A nanobody against 3-hydroxyacyl-CoA dehydrogenase from Kytococcus

The surface that this nanobody covers is formed by helices and their neighboring loops on 3-hydroxyacyl-CoA dehydrogenase from Kytococcus. It mixes the rings of tryptophan, proline and histidine with polar and charged side chains, including several arginines.

The target sequence, which may be one domain of the protein, is: MRAQQGAAEIGFFDRQPTSTADLSPALPWAAHLSRSIIEVMEGSRDPQQLTRWVAPDILTRLARRNALSRRFGTATGATGVRTVRACHVRDGIVEVTAVVVIRNQVRALALRLEGLDGRWLLTVLEVG

The starting nanobody, a VHH of 112 residues, is: EVQLVESGGGLVQAGGSLRLSCVASGITLSDHPMAWYRQPPGNERDWVATIFLKYPDYADSVKGRFTVSRDNAKNTLYLQMNSLEPEDTATYYCWDMDRNIWGQGTLVTVSS

In silico complex, binder last:
Amino acid sequence: MRAQQGAAEIGFFDRQPTSTADLSPALPWAAHLSRSIIEVMEGSRDPQQLTRWVAPDILTRLARRNALSRRFGTATGATGVRTVRACHVRDGIVEVTAVVVIRNQVRALALRLEGLDGRWLLTVLEVG
Amino acid sequence: EVQLVESGGGLVQAGGSLRLSCVASGITLSDHPMAWYRQPPGNERDWVATIFLKYPDYADSVKGRFTVSRDNAKNTLYLQMNSLEPEDTATYYCWDMDRNIWGQGTLVTVSS
């Protein structure tokens, strides 16, 4: 009887919620994640670096945007996070708004972070 | 035991340089986002620099003067601080952002 790997791996498919108390402080984490996201979007950061912290559907969207920016964007411009605001909606769930600049264009990000498997995971990303 | 230990702080004259080290034990630093923060006397901790894998980022106040780097073989995060100013006086902390582990800090004092 193989009792070891198959049964122990059920967690791959059933993510476990993590309480806010067991996670890094959300606001500084959200600020750094937002910067990483806009660097991916403007083409200067490899989207695969975010695999652990970004839901797969969002990572796919970022990878497509990254590929377009690398292919068609050669000019550089200011890229950075200007402000970040976080709202703890409930235990393990934070909604974040950020004002960012991407290649000199001011944009808004809306993020949802959920505590899953011991990490803040980005589960919603909207770019204005 | 899991620890981050900063060292390399001290007293330096304005315009001088220091290199801070953050040595990890009980965990490996490779592939984890790491940051440097500083707490000036009587103030809150301020972000200084982050390294996400091999991509560094810096606060505007230190860009061009500070360099963050990582040596995976020595399990050590570095902060090279050049052209130091009195406003850089603070206790400097390293942070393993994923695991939420902070070091105890190392004091940097920059005199005019």

Numbering runs sequentially along each chain and follows no antibody scheme. All structures and changes in binding described here come from a prediction model's assessment of each interface, and none is measured. Every swap is made in the nanobody, and each variant is compared with the baseline, the best design up to that point.

The first variant combines Pro33→Leu in CDR1 with Lys54→Gly in CDR2. The proline rests against the target's Trp29 and Trp53, while the lysine only grazes its Gln49. The result is a poorer predicted binder, and the starting design remains the baseline. The model cannot place the variant reliably, so there are no new contacts to read. Both swaps loosen the backbone, but their effects cannot be separated.

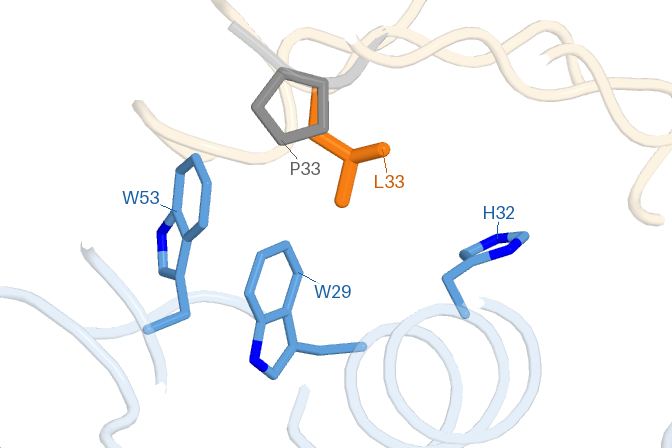
Pro33→Leu, overlaid on the baseline pose near Trp29, His32 and Trp53, with the old side chain gray, the new one orange and target residues blue. In every panel, a dashed line is a polar contact in that particular model; the text follows the consensus of the predictions, so the two can differ.

Pro33→Leu is next paired with Tyr55→Thr, which replaces a CDR2 ring lying against the target's Arg45 and Gln49. This combination is computed to be unfavorable, and its position on the target is uncertain. Threonine keeps a hydroxyl but has a much shorter reach, although the result cannot be assigned to either swap alone.

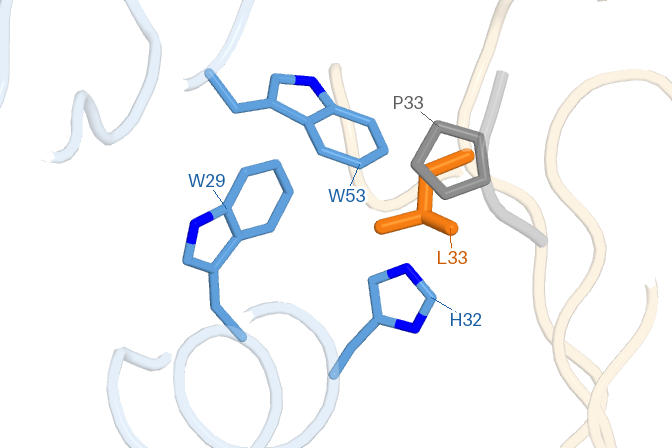
Pro33→Leu beside the target's Trp29, His32 and Trp53.

Another variant joins Pro33→Leu to Asp57→Val. In CDR2, Asp57 forms a salt bridge with the target's Arg35 while also sitting near the like charge of its Glu39. The variant is a poorer predicted binder, with no dependable pose. Valine would remove the repulsion and the attraction together, and the attraction may be worth more, but the leucine clouds that reading.

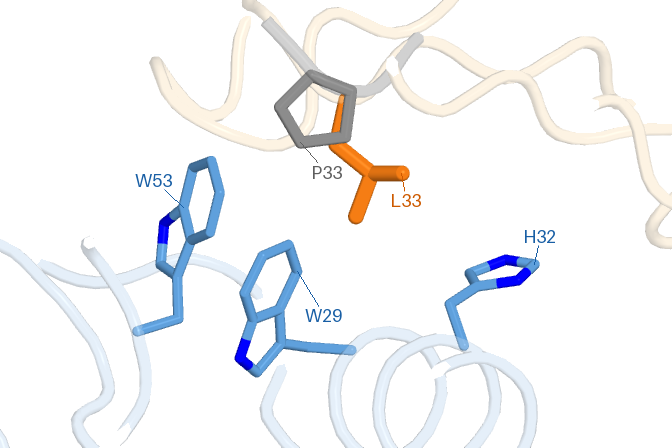
Pro33→Leu superimposed on the baseline pose, with the target's Trp29, His32 and Trp53.

Pro33→Val and Tyr55→Ile put branched aliphatic side chains in place of the proline on the target's tryptophans and the tyrosine on its Arg45 and Gln49. Together they are computed to be unfavorable, and no clear binding geometry emerges. Isoleucine has no polar group to offer these polar target residues, which may be part of the cost.

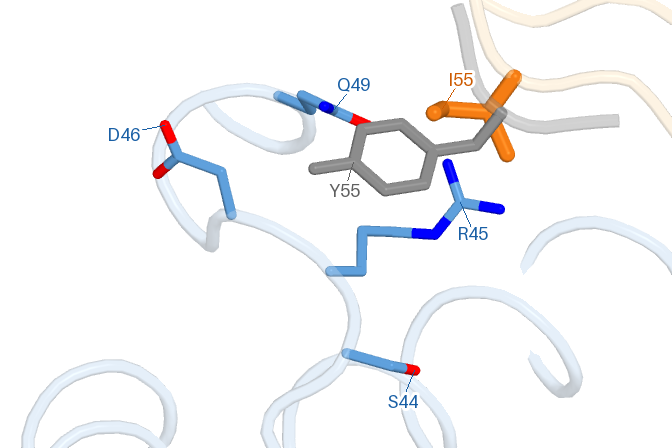
Tyr55→Ile among the target's Ser44, Arg45, Asp46 and Gln49.

Within CDR2, Leu53→Gln alters a residue touching the target's Gln49, and Asp57→Leu alters the partner of its Arg35. A poorer predicted binder results, and the model is unsure where it sits. Glutamine could in principle hydrogen-bond to Gln49, but any such gain may be outweighed by leucine's inability to form a salt bridge.

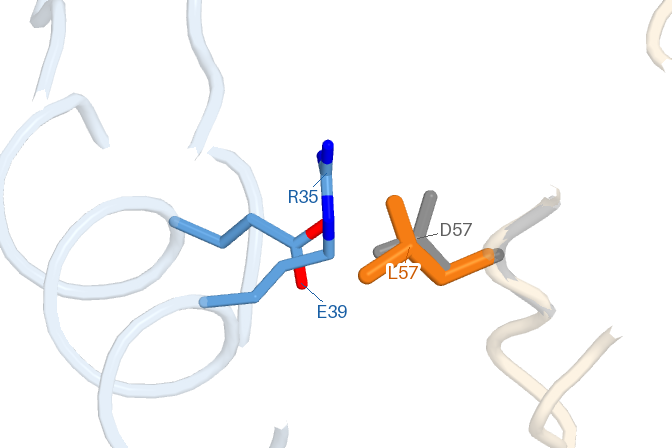
Asp57→Leu, set on the baseline pose next to the target's Arg35 and Glu39.

In CDR3, Asp98→Gln comes with Asn100→Asp. Asp98 lies against the target's Trp53 and hydrogen-bonds to it, and Asn100 touches its Ser24. The pair is computed to be unfavorable and leaves the pose unresolved. The loop keeps its net charge while the acid moves two places along, which hints that the location of the charge matters.

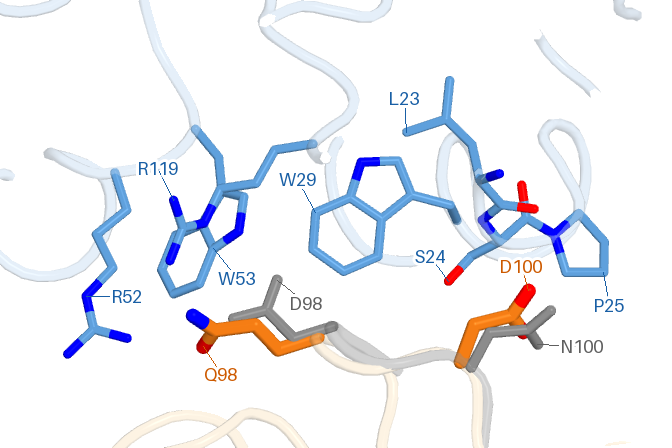
Asp98→Gln and Asn100→Asp on the baseline pose, with target residues including Ser24, Trp29, Arg52 and Trp53.

Met97→Gly is a single swap in CDR3. The methionine side chain contacts the target's Trp29 and His32, and a backbone hydrogen bond links the residue to its Ser24. The glycine variant is a poorer predicted binder that cannot be positioned with confidence. A backbone bond needs no side chain, so the likelier losses are the packing against the target's rings and some of the loop's stiffness.

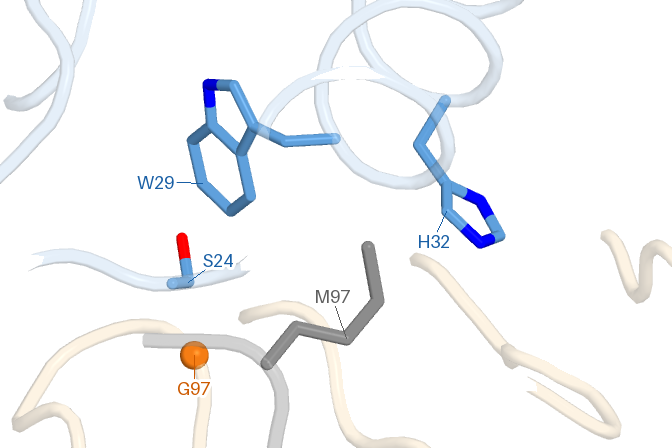
Met97→Gly near the target's Ser24, Trp29 and His32.

Asp98→Leu, also alone, exchanges the hydrogen-bonding partner of the target's Trp53 for a hydrocarbon of similar size. It is computed to be unfavorable, with no trustworthy placement. Leucine might seem a natural neighbor for tryptophan, but the outcome suggests that this position needs its carboxylate more than extra nonpolar surface.

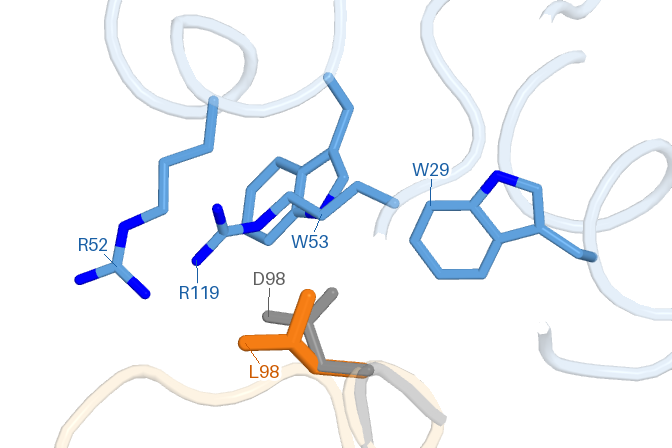
Asp98→Leu overlaid on the baseline pose, with the target's Trp29, Arg52, Trp53 and Arg119.

Pro33→Phe brings an aromatic ring to the spot where proline meets the target's Trp29 and Trp53. This makes a poorer predicted binder whose pose is uncertain. Aromatic rings often pack well together, but a rigid phenyl group may be too bulky for the space beside these tryptophans.

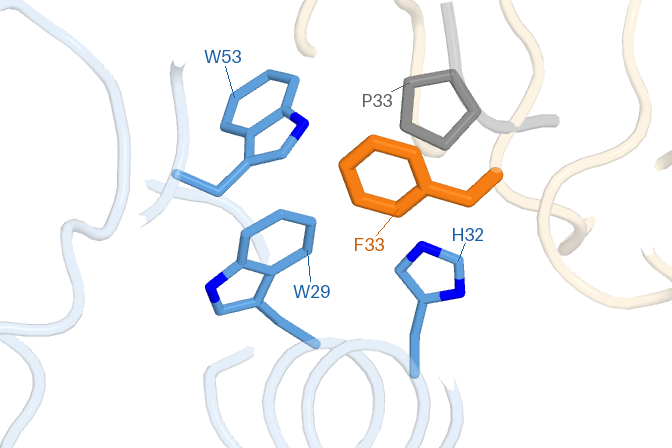
Pro33→Phe alongside the target's Trp29, His32 and Trp53.

Asn100→Val changes only the CDR3 residue that touches the target's Ser24. The swap is computed to be unfavorable, and the model settles on no reliable arrangement. The small neutral amide may suit the serine or the shape of the nanobody's loop, though the original contact is too modest to explain the result.

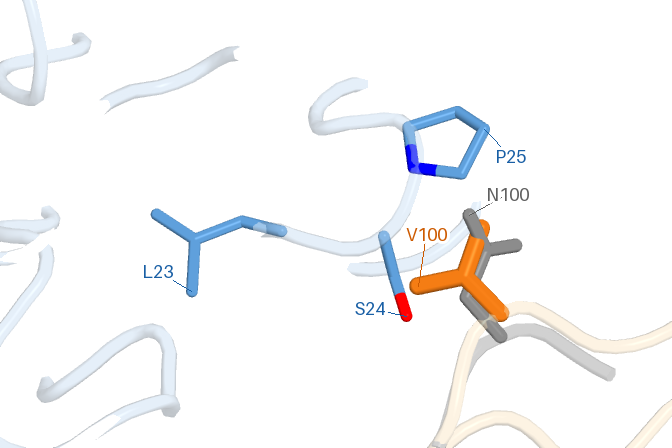
Asn100→Val placed on the baseline pose by the target's Leu23, Ser24 and Pro25.

Phe52→Leu and Leu53→Tyr shift an aromatic ring one place along CDR2. Phe52 nestles among the target's Ser36, Arg45, Leu50 and Trp53, whereas Leu53 meets Gln49. The variant is a poorer predicted binder without a well-defined pose. Shrinking the well-surrounded phenylalanine is a plausible cause, though the new tyrosine could also interfere.

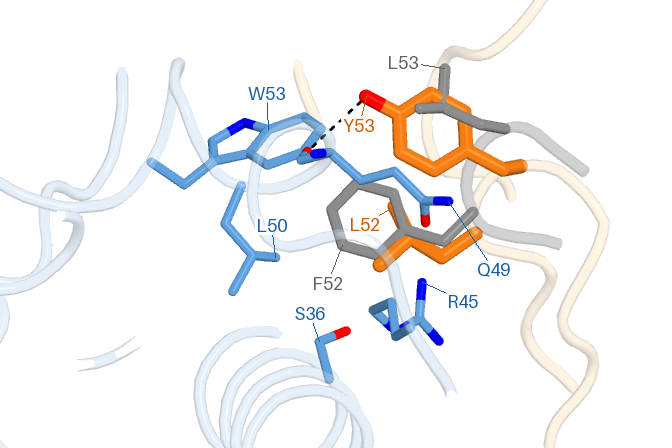
Phe52→Leu and Leu53→Tyr with the target's Ser36, Arg45, Gln49, Leu50 and Trp53.

Thr50→Asp puts a charge on a CDR2 residue that touches the target's His32, and Tyr55→Phe removes the hydroxyl from the ring beside its Arg45 and Gln49. The two are computed to be unfavorable, and their new contacts cannot be established. A partly buried carboxylate could be costly, as could the missing hydroxyl.

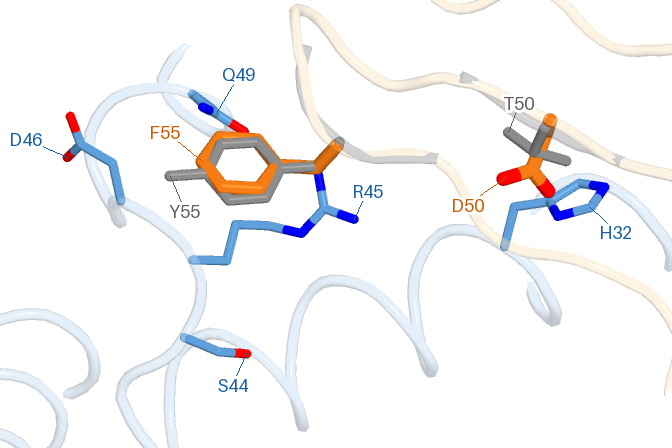
Thr50→Asp and Tyr55→Phe superimposed on the baseline pose, with target residues including His32, Arg45 and Gln49.

Tyr55→His and Met97→Val shorten the side chain facing the target's Arg45 and Gln49 and the one facing its Trp29 and His32. Here the outcome is a poorer predicted binder, again of uncertain placement, so the starting design is still the baseline. Valine may lack methionine's reach, in keeping with the glycine result, but the histidine's share is unknown.

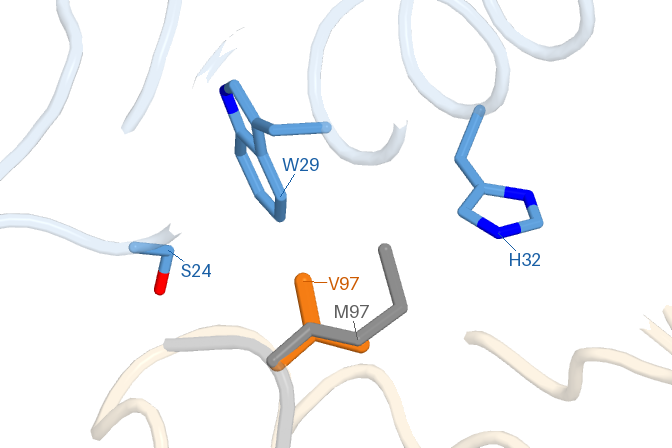
Met97→Val on the baseline pose, near the target's Ser24, Trp29 and His32.

Pro33→Leu is now combined with Asp98→Glu. Both original residues touch the target's Trp53, the aspartate with a hydrogen bond, and the proline also touches its Trp29. This variant is a far better predicted binder and becomes the baseline, carrying both swaps forward.

Leu33 lies against the target's Trp29 and His32. Glu98 gives up the hydrogen bond to Trp53, but contacts both tryptophans and forms a salt bridge with the target's Arg52. The nanobody's Met97 trades its contact with His32 for one with Pro28 and gains a backbone hydrogen bond to Trp29. Its Thr50 draws away from the target's His32, and its Phe52 from Leu50.

Glutamate's extra methylene probably lets the acid reach the arginine while the carbon chain lies along the rings. Leu33 has appeared in three poorer predicted binders with other partners, which points to the glutamate or to cooperation between the two. Neither swap is tested alone, however, so the credit belongs to the pair.

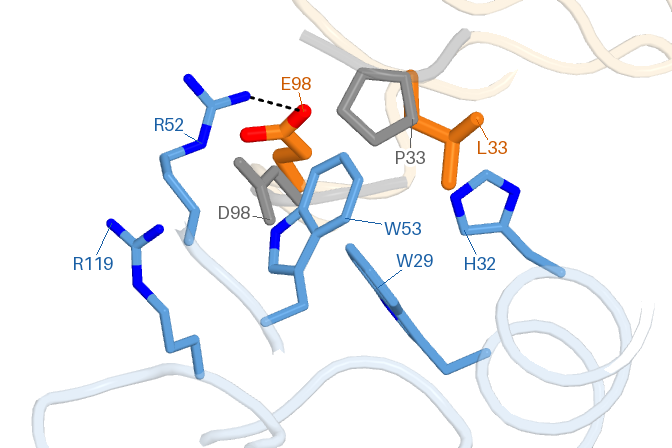
Pro33→Leu and Asp98→Glu with the target's Trp29, His32, Arg52, Trp53 and Arg119.

On this baseline, Asp57→Tyr is made together with Asn100→Leu. Asp57 now forms salt bridges with the target's Arg35 and Arg45, still close to its Glu39, and Asn100 still touches its Ser24. The pair is computed to be strongly unfavorable, and the pose is no longer reliable. Giving up the salt bridges is a likely cost, and the leucine resembles the valine that fared poorly at position 100, so both swaps may contribute.

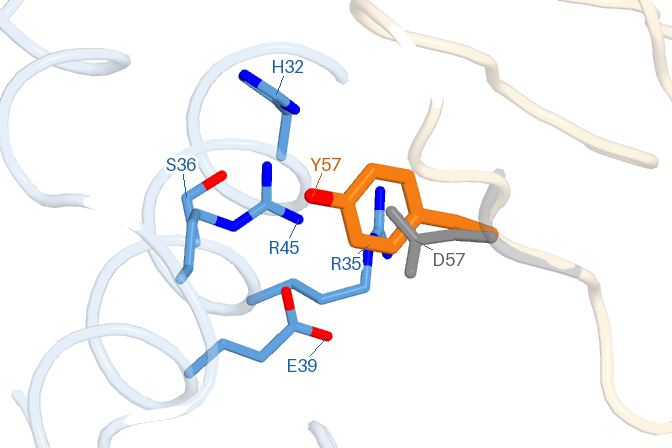
Asp57→Tyr overlaid on the baseline pose, with target residues including Arg35, Glu39 and Arg45.

Tyr55→Thr is then made by itself, at a point where the tyrosine rests against the target's Gln49 but no longer against its Arg45. The variant is a better predicted binder and takes over as the baseline. Thr55 hydrogen-bonds to Gln49, so a short side chain with a well-placed hydroxyl seems to suit this amide better than a large ring does. The same swap was computed to be unfavorable alongside Leu33 when position 98 was still aspartate, which suggests that its value depends on the rest of the interface.

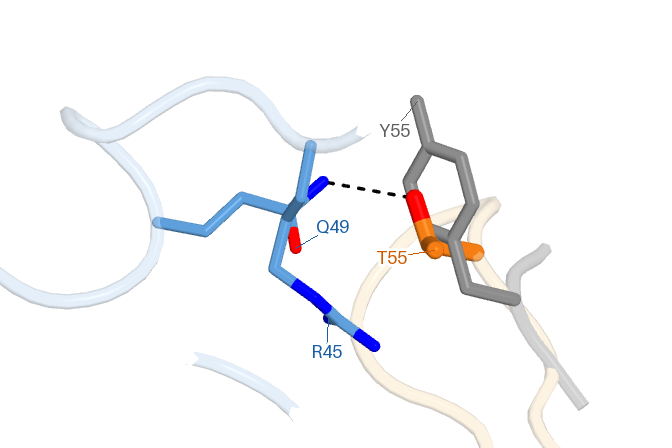
Tyr55→Thr beside the target's Arg45 and Gln49.

Met97→Leu and Glu98→Tyr change adjacent residues of CDR3. Met97 lies against the target's Pro28 and Trp29, with backbone hydrogen bonds to its Ser24 and Trp29, while Glu98 touches Trp29 and pairs with Arg52. The result is a much poorer predicted binder that the model cannot seat with confidence. Tyrosine cannot keep the salt bridge, and branched leucine may fit less well than flexible methionine.

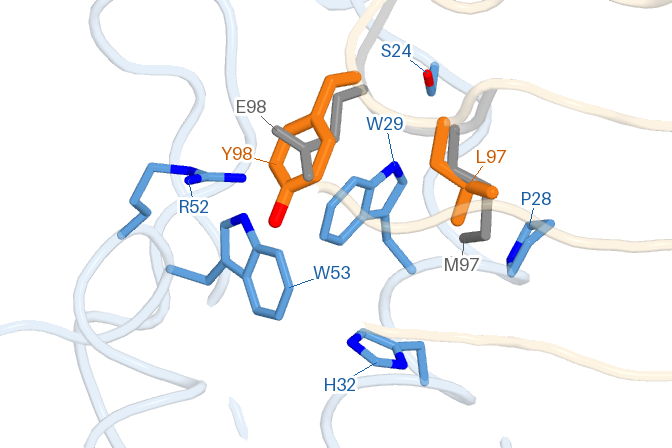
Met97→Leu and Glu98→Tyr on the baseline pose, with target residues including Pro28, Trp29, Arg52 and Trp53.

In CDR2, Thr50→Pro accompanies Thr55→Leu. Thr50 only brushes the target's His32 and Arg35, and Thr55 holds the hydrogen bond to its Gln49. The combination is computed to be highly unfavorable, with the binding geometry in doubt. Leucine has no side-chain group to make that bond, and proline could distort the nanobody's backbone even where contact with the target is light.

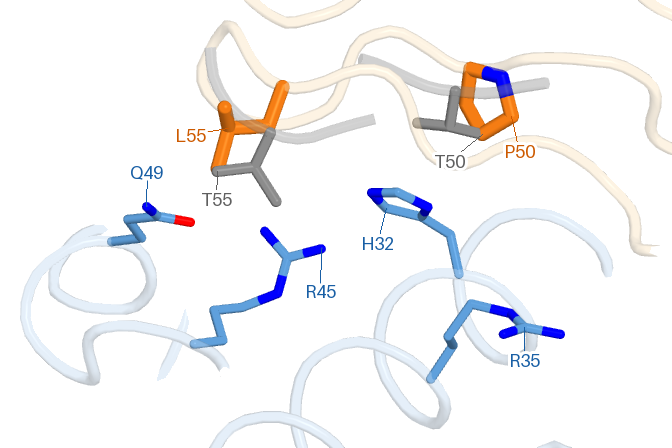
Thr50→Pro and Thr55→Leu with the target's His32, Arg35, Arg45 and Gln49.

Asp31→Glu in CDR1 is paired with Asn100→His in CDR3. Asp31 engages the target's Arg52 through a salt bridge and a backbone hydrogen bond, and Asn100 touches its Ser24. This is a far poorer predicted binder, lacking a dependable pose, and the baseline stands. Glutamate keeps the charge but may overshoot an arginine already within reach, or the histidine may fit badly where other replacements have also fared poorly.

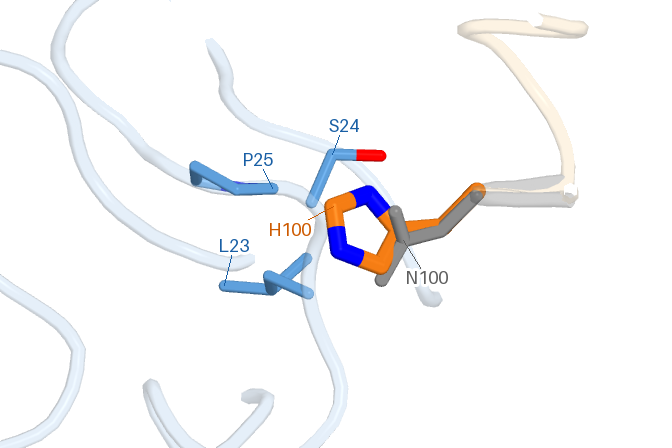
Asn100→His set on the baseline pose near the target's Leu23, Ser24 and Pro25.

The best design overall carries Pro33→Leu, Tyr55→Thr and Asp98→Glu. It is a far better predicted binder than the starting nanobody, although the modelled interface is only moderately confident.

Its sequence is: EVQLVESGGGLVQAGGSLRLSCVASGITLSDHLMAWYRQPPGNERDWVATIFLKTPDYADSVKGRFTVSRDNAKNTLYLQMNSLEPEDTATYYCWDMERNIWGQGTLVTVSS

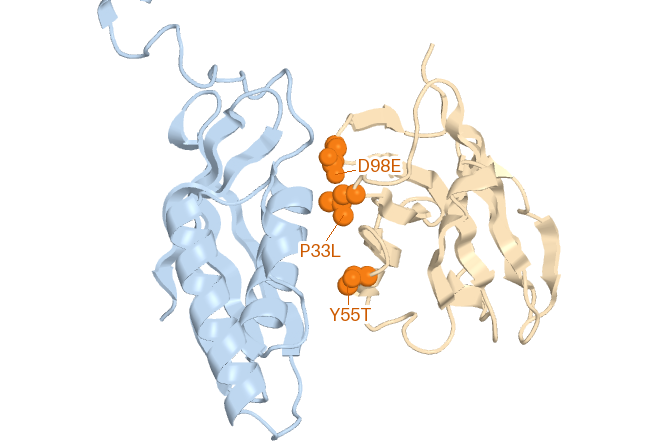
The whole final complex, with the target pale blue, the nanobody pale orange and the side chains that differ from the start as orange spheres.

On this target, the predictions favor nonpolar cover for the rings and well-placed acids for the arginines. The nanobody's Leu33 lies against the target's Trp29, His32 and Trp53, Met97 against Pro28 and Trp29, Trp95 against Pro25 and Pro28, and Phe52 against Gln49, Arg52 and Trp53. The backbone of Met97 anchors CDR3 to the target's Ser24 and Trp29. The nanobody's Asp31 and Glu98 converge on the target's Arg52, and its Asp57 pairs with Arg45 despite the nearby Glu39. A small hydroxyl side chain at position 55 suits the target's Gln49, and asparagine at position 100 remains the preferred neighbor for its Ser24. The framework's Trp47 rests on the target's Arg35, though neither it nor Trp95 is varied.

The clearest things to avoid, each computed to be unfavorable as a single swap, are phenylalanine at position 33, glycine at 97, leucine at 98 and valine at 100. Paired swaps also argue, less directly, against removing the acid at 57, shrinking Phe52 or making position 55 purely nonpolar. The predictions favor keeping Leu33 and Glu98 together, with Thr55 added in that setting.